Designing a nanobody against CheW

An arginine on a strand of the chemotaxis protein CheW, from Catenovulum agarivorans, marks this site: all three CDR loops of the starting nanobody touch it. Around it, the target's strands offer both hydrophobic and charged side chains.

Target sequence: MNKWVAFLINDTRYCCNIQQIKEVIPYSACNPFPGSNEYAEGILNIRGEIITIISGEKLLCDKNITQQNNILIIENDRQERIGLTVDKVDRIVEFDPAEIDTGVDTTSPNTTWVIGTINDANDLTVVVDFADLAAQQSSEVE

Starting nanobody: QVQLQESGGGLVQAGGSLRLSCAASGSSVSNASMGWYRQAPGKQREFVAISLREATLYAGSVKGRFTISRDNAKNTVYLQMNSLEPEDTAVYYCNVNLRYRDYWGQGTQVTVSA

Structure prediction before any mutation:
């Protein structure tokens, strides 16, 4: 069975496979980093590791109007890491990837990271994958 | 429809341990996402841990020190808190998410003295 962490950004529910989420930390103001992409808030030093912090609201909703209270530490299978700001962690849900409706392609302002949607008891959840985003940010360090 | 009762809080010195319990009644929670949140004075409620069956996710500040577990026969979720620090002082709330409803306990105070 496949397990996913659901989280909220600007009243929209997203989920990401639990294997990509290492931990959740409270929001901290970032140190700005010139030359970062348009979605980056900056960097944080987390236990000696410099991690790029990406605004989830800006990345997925193309907005920057709400205070996000949490950061998801996301890691791909190559151990490349980013932080993604979110409003809150909601729950763990379980579904098979085959249940994802991939035909919903334009309801989000930025669909680059969107795999599709899942309908869970009257709630629509946007399914996301951040493996390539983590790879992009880690290559900038070198 | 689901009622939650936390217990196990109290006063403990830094480095000590506590085990919080959250007993659910009214419905089985064996298939529910269950978790713990905490709120220190003057701060927003923050995430501590969630689980669904064997899957778990922790806040970075407690990972390696806290363990969430459940006993489905007793309809109860636990939080084992080891190596407690003064920064862990808070009211701890149990949460159960069953379908699209959130259920919350009334909270139990944990106080960690230096």
């Amino acid at each position: 069975m496949n397990k996913w962490v659901a989280f909220l950004i600007n009243d929209t529910r997203y989920c990401c496979n639990i294997q990509q989420i290492k931990e959740v930390i409270p929001y901290s103001a970032c140190n700005p980093f010139p030359g970062s992409n348009e979605y980056a808030e900056g960097i944080l030093n987390i236990r000696g590791e410099i991690i790029t912090i990406i605004s989830g609201e800006k990345l997925l909703c193309d907005k920057n109007i709400t205070q996000q209270n949490n950061i998801l530490i996301i890691e791909n299978d190559r151990q490349e890491r980013i932080g993604l700001t979110v409003d809150k962690v909601d729950r763990i849900v379980e579904f098979d990837p085959a249940e994802i409706d991939t035909g919903v392609d334009t309801t989000s302002p930025n669909t680059t990271w969107v795999i599709g949607t899942i309908n869970d008891a009257n709630d629509l959840t946007v399914v996301v994958d951040f493996a390539d985003l983590a790879a992009q940010q880690s290559s900038e360090v070198e | 429809q689901v009622q939650l009762q936390e217990s196990g809080g109290g006063l403990v010195q830094a480095g000590g341990s506590l085990r919080l319990s959250c007993a659910a009644s009214g419905s089985s929670v064996s298939n529910a996402s269950m978790g713990w949140y905490r709120q220190a004075p003057g701060k927003q409620r923050e995430f501590v841990a969630i689980s669904l069956r064997e899957a778990t996710l922790y806040a970075g500040s407690v990972k390696g020190r806290f363990t969430i577990s459940r006993d489905n026969a007793k309809n109860t979720v636990y939080l084992q808190m080891n190596s407690l620090e003064p920064e862990d002082t808070a009211v701890y709330y149990c949460n159960v998410n069953l379908r699209y409803r959130d259920y919350w306990g009334q909270g139990t105070q944990v106080t960690v003295s230096a």

The arginine is target R91. Numbering is sequential along each chain, with no antibody scheme, and all mutations are in the binder. Structures and outcomes alike are computed, so read them as plausible estimates rather than measurements. The baseline is the best design so far.

1. Scoring of A55L+Y58L places its predicted binding far below the baseline. In CDR2, A55 rests against target K3, and the Y58 backbone hydrogen-bonds to that of target V24. The variant has no reliable pose, and neither mutation can be blamed separately.

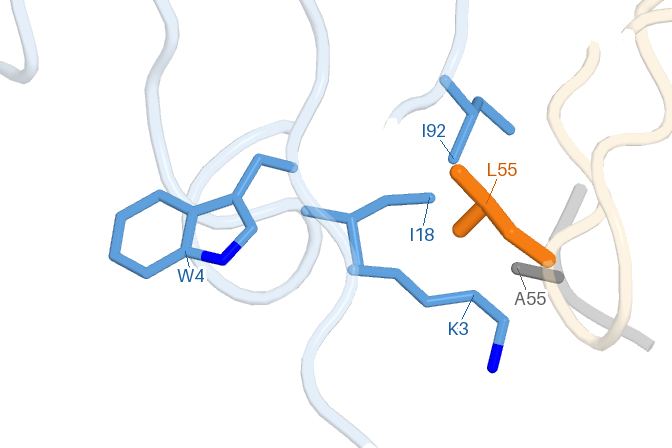
A55L on the earlier pose, with target K3 and I92 (old side chain gray, new orange, target blue). The close-ups each come from a single predicted structure, whose polar contacts are dashed; the discussion ignores those that don't recur across predictions.

2. In mutant L52F, predicted binding is diminished. L52, in CDR2, contacts target I92 and V93, while phenylalanine keeps only I92. The rigid ring may fit less well in this setting.

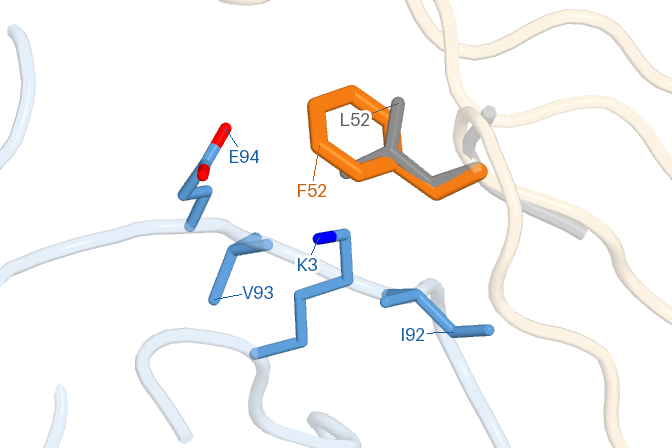
L52F with target I92, V93 and E94.

3. Y58I is a large predicted regression. The binder can no longer be placed with confidence. Isoleucine could in principle keep the backbone bond to target V24, but its branched side chain may disturb the local geometry.

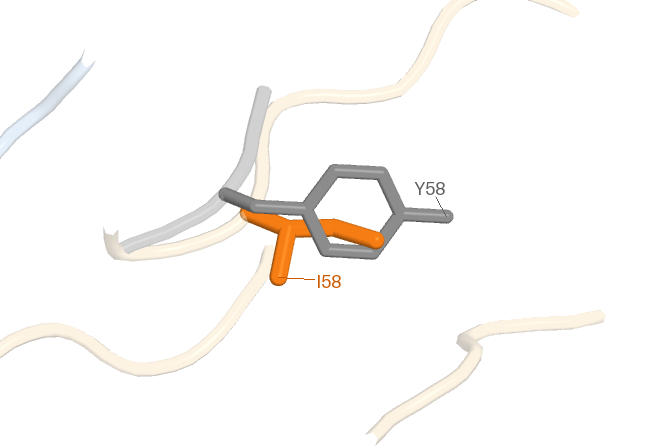
Y58I, with no target residue near enough to draw.

4. Introducing R53Y+A59P sharply lowers predicted affinity. Tyrosine cannot replace the salt bridge from R53 to target E94. A59 only grazes target V24, but proline might distort the binder's neighbouring backbone bonds to it. No dependable pose emerges to test either idea.

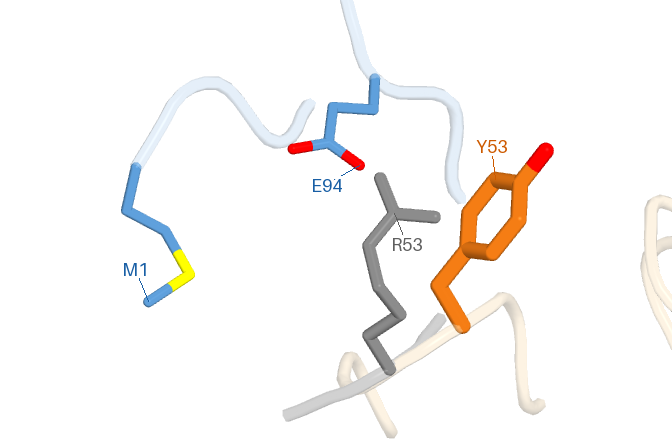
R53Y with target M1 and E94.

5. The predicted effect of S33M+A59Y on binding is a large reduction. S33, in CDR1, lies against target R91 and hydrogen-bonds to the backbone of target I92. Both replacements are much larger, so crowding is plausible, though the new pose is uncertain.

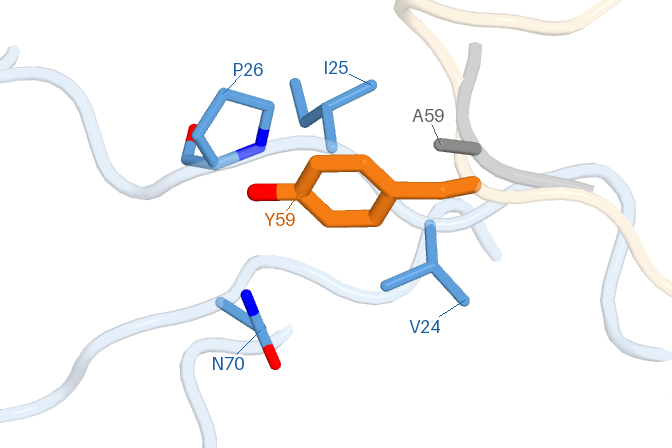
A59Y with target V24, I25 and P26.

6. The prediction places R53K above the baseline. Lysine keeps the salt bridge to target E94, and the arginine's close like-charge approach to target K3 gives way to packing. The gain presumably reflects less repulsion with the attraction preserved. R53K is carried forward.

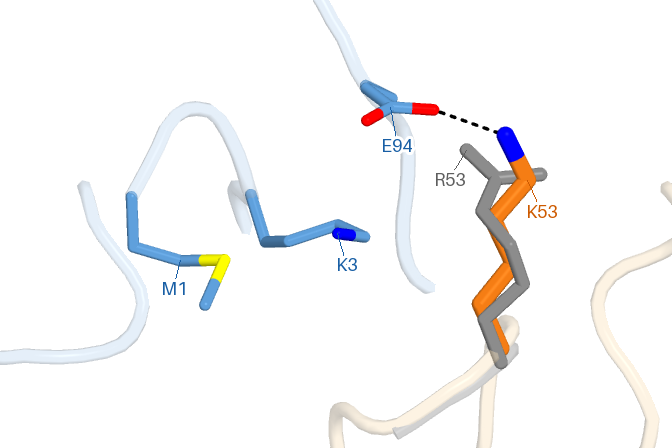
R53K with target K3 and E94.

7. In mutant K53G+N97D, modelled binding is greatly diminished. Glycine gives up the salt bridge to target E94. In CDR3, aspartate turns a hydrogen bond with target R91 into a salt bridge, but sits near target D90, also negative. A new ion pair apparently cannot offset these costs.

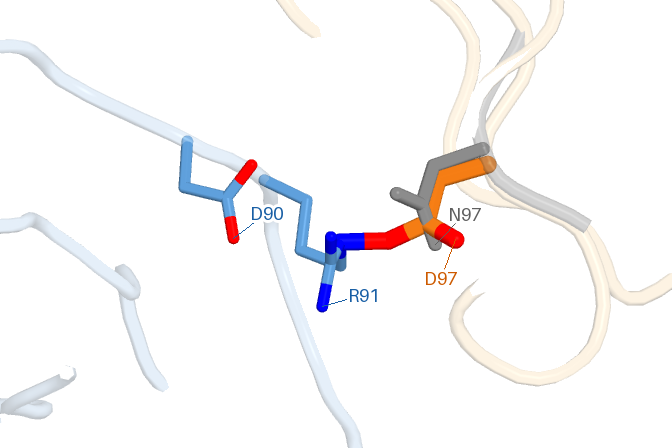
N97D with target D90 and R91.

8. A55G+Y58R is a steep computed regression. Glycine removes the methyl group beside target K3, and arginine replaces the tyrosine whose backbone pairs with target V24. Without a trustworthy pose, the cause stays open.

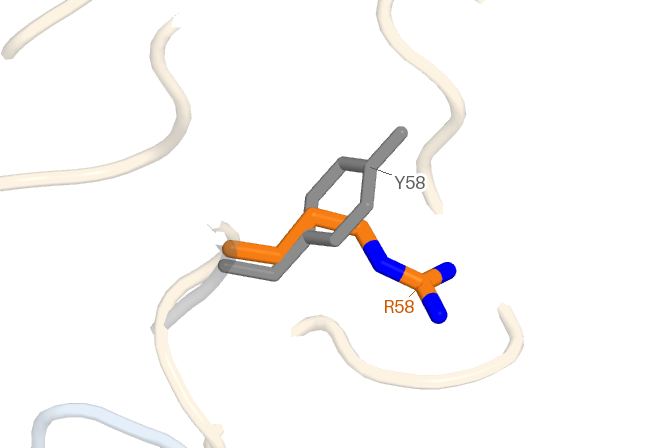
Y58R on the earlier pose, with no target residue near enough to draw.

9. Introducing K53R+A59K greatly lowers expected affinity. It restores the less favored arginine near target K3 and E94, and puts a long, charged side chain where alanine brushes target V24. Both may contribute, but the pose is unresolved.

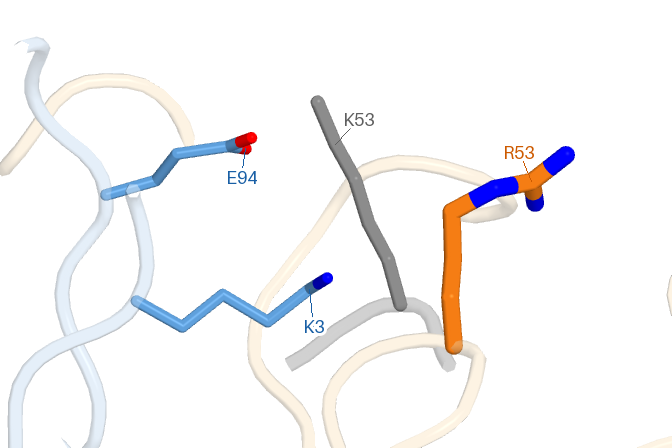
K53R with target K3 and E94.

10. The modelled effect of L57F+Y100I on binding is a large reduction. L57, in CDR2, sits on the hydrophobic patch of target V5, I21 and V24, while Y100, in CDR3, touches target A121. Phenylalanine may be too bulky for the patch, but no reliable pose confirms this.

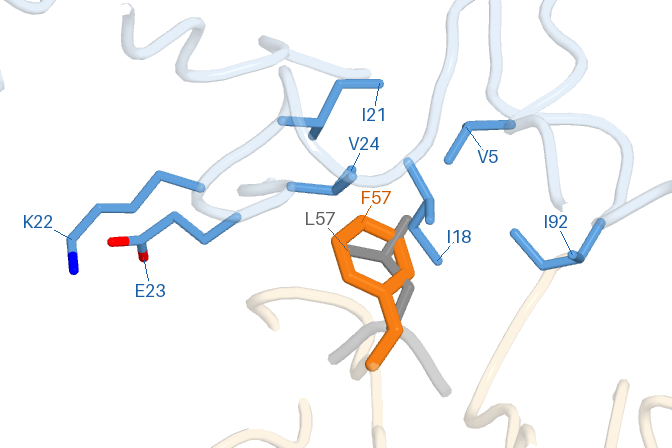
L57F with target V5, I21 and V24.

11. L52F+Y100K ranks above the baseline in predicted binding. F52 keeps the leucine's current contacts with target K3, I92 and E94, but loses V93. Position 100 moves from target A121 to the acidic D123, which may suit lysine, and binder A55 gains contact with target I92. Since L52F alone fares worse in variant 2, its value may depend on K100 or K53. Both mutations are carried forward.

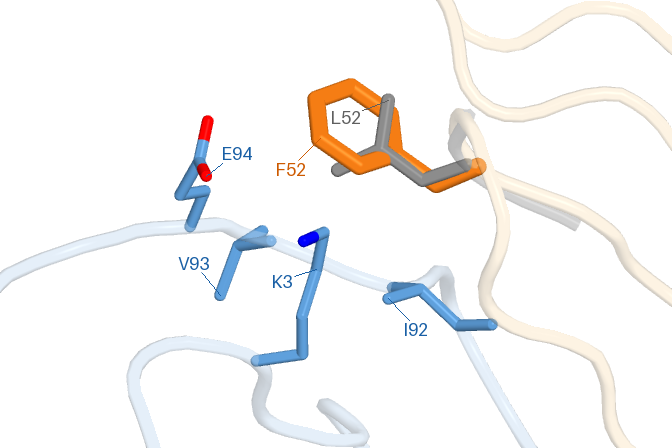
L52F with target K3, I92, V93 and E94.

12. In mutant S33L+E54M, predicted binding is greatly diminished. Leucine lacks the serine's hydroxyl near target I92, and methionine cannot form the salt bridge from E54, in CDR2, to target K3. Either loss could explain why no convincing pose appears.

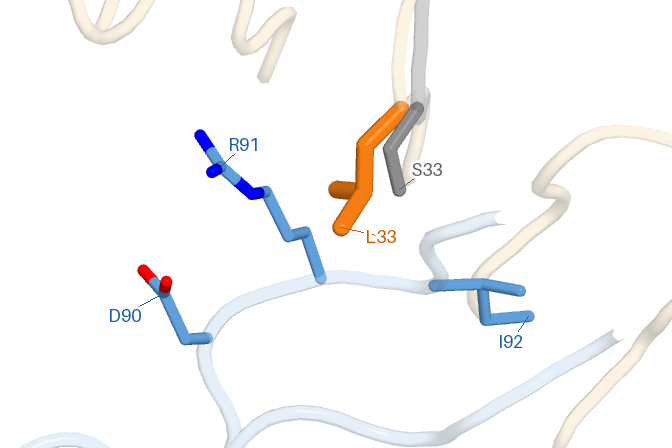
S33L on the earlier pose, with target D90, R91 and I92.

13. I50M+L57M is a large predicted regression. In CDR2, M50 adds target V89 to its contacts with R91 and I92, while M57 trades target V5 and E23 for I18. Binder F47 loses target V89, although binder Y37 gains a hydrogen bond there and binder D102 a salt bridge to target K88. Flexible methionines may fit less snugly, despite the added contacts.

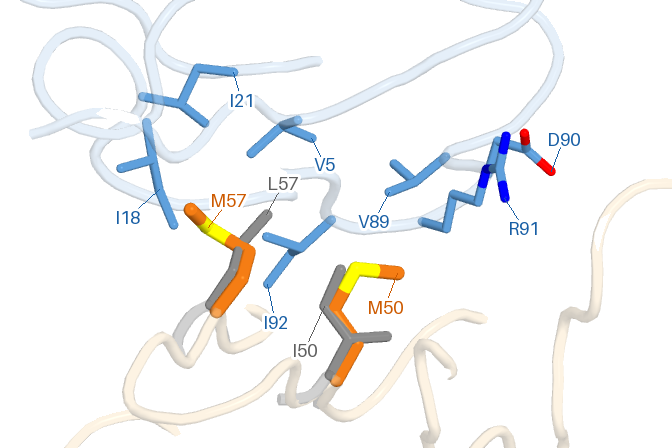
I50M+L57M with target V5, I18, V89 and I92.

14. Introducing S33G sharply lowers predicted affinity. Position 33 loses its packing against target R91 and its hydrogen bond to target I92. The backbone bond from binder Y58 to target V24 also disappears, suggesting that serine helps seat the whole binder.

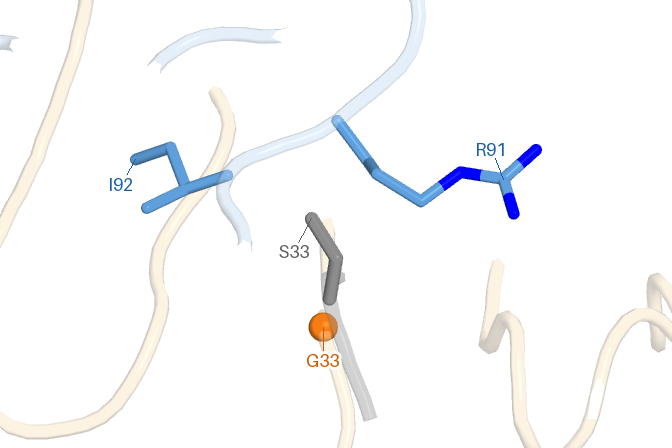
S33G with target R91 and I92.

15. The predicted effect of S33T+E54D on binding is an improvement. T33 preserves the contacts with target R91 and I92, and D54 the salt bridge to target K3. Binder K100 now also reaches target R91 and A121. Similar chemistry in slightly different shapes may refine the fit, though neither mutation is tested alone. Both are carried forward.

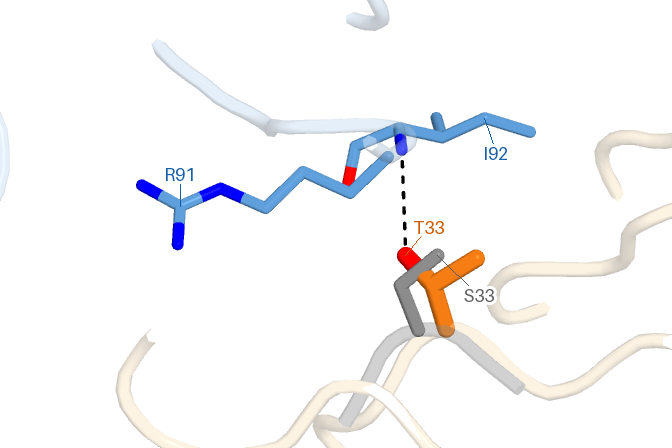
S33T with target R91 and I92.

16. The computation places I50L+F52Y below the baseline. L50 adds contact with target R91, and Y52 a hydrogen bond to target E94. However, binder F47, L57 and K100 lose target V89, E23 and A121, respectively. These scattered losses may outweigh the local gains.

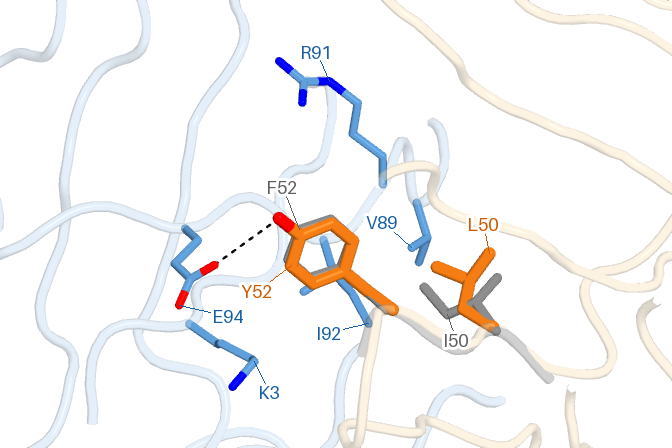
I50L+F52Y with target R91, I92 and E94.

17. In mutant D54G+T56I, expected binding is diminished. Glycine loses the salt bridge to target K3, and binder K100 leaves target A121. Position 56, in CDR2, skims target I18 before and I18 and I92 after, probably too lightly to compensate.

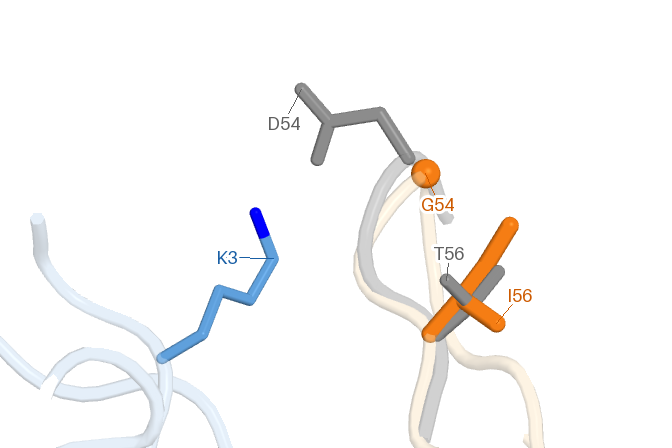
D54G+T56I with target K3.

18. I50T+A55L is a large modelled regression. Both original residues contact target I92, and A55 also meets target K3. Threonine offers less hydrophobic surface and leucine may crowd its neighbours, but the pose is too uncertain to tell.

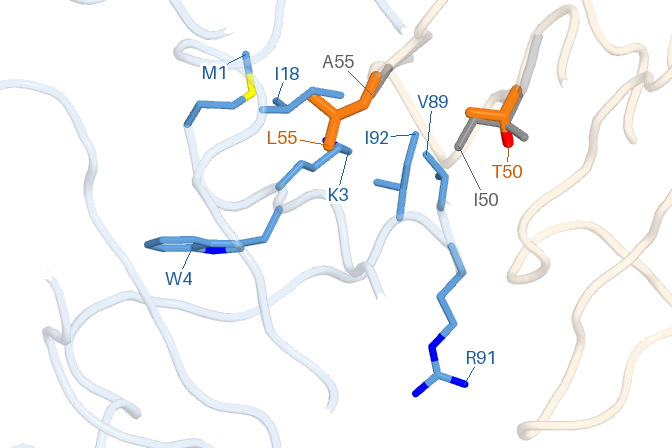
I50T+A55L on the earlier pose, with target K3, R91 and I92.

The best design carries S33T+L52F+R53K+E54D+Y100K. It is predicted to bind far better than the start, with a confidently modelled interface.

Final sequence: QVQLQESGGGLVQAGGSLRLSCAASGSSVSNATMGWYRQAPGKQREFVAISFKDATLYAGSVKGRFTISRDNAKNTVYLQMNSLEPEDTAVYYCNVNLRKRDYWGQGTQVTVSA

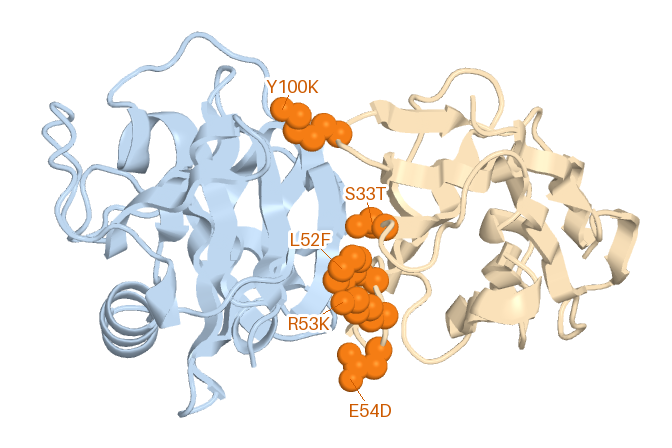
The final complex, with the target pale blue, the binder pale orange and the mutated side chains as orange spheres.

What does CheW want from a binder? At target R91 and I92, the predictions favor a small hydroxyl-bearing residue at binder position 33, supported by I50 and N97. Across target E94 and K3, they favor complementary charges, lysine at 53 and an acid at 54, with a small A55 alongside. Binder F52 is favored together with K100, which reaches target R91, A121 and D123.

Around target V24, the favored designs keep binder F47 and L57 for hydrophobic packing, and Y58 and G60 for backbone hydrogen bonds. The clearest things to avoid are glycine at 33 and isoleucine at 58. Paired mutations also argue, less directly, against bulk at 33, 55 or 59, against replacing I50 or L57, and against removing the charge at 53 or 54.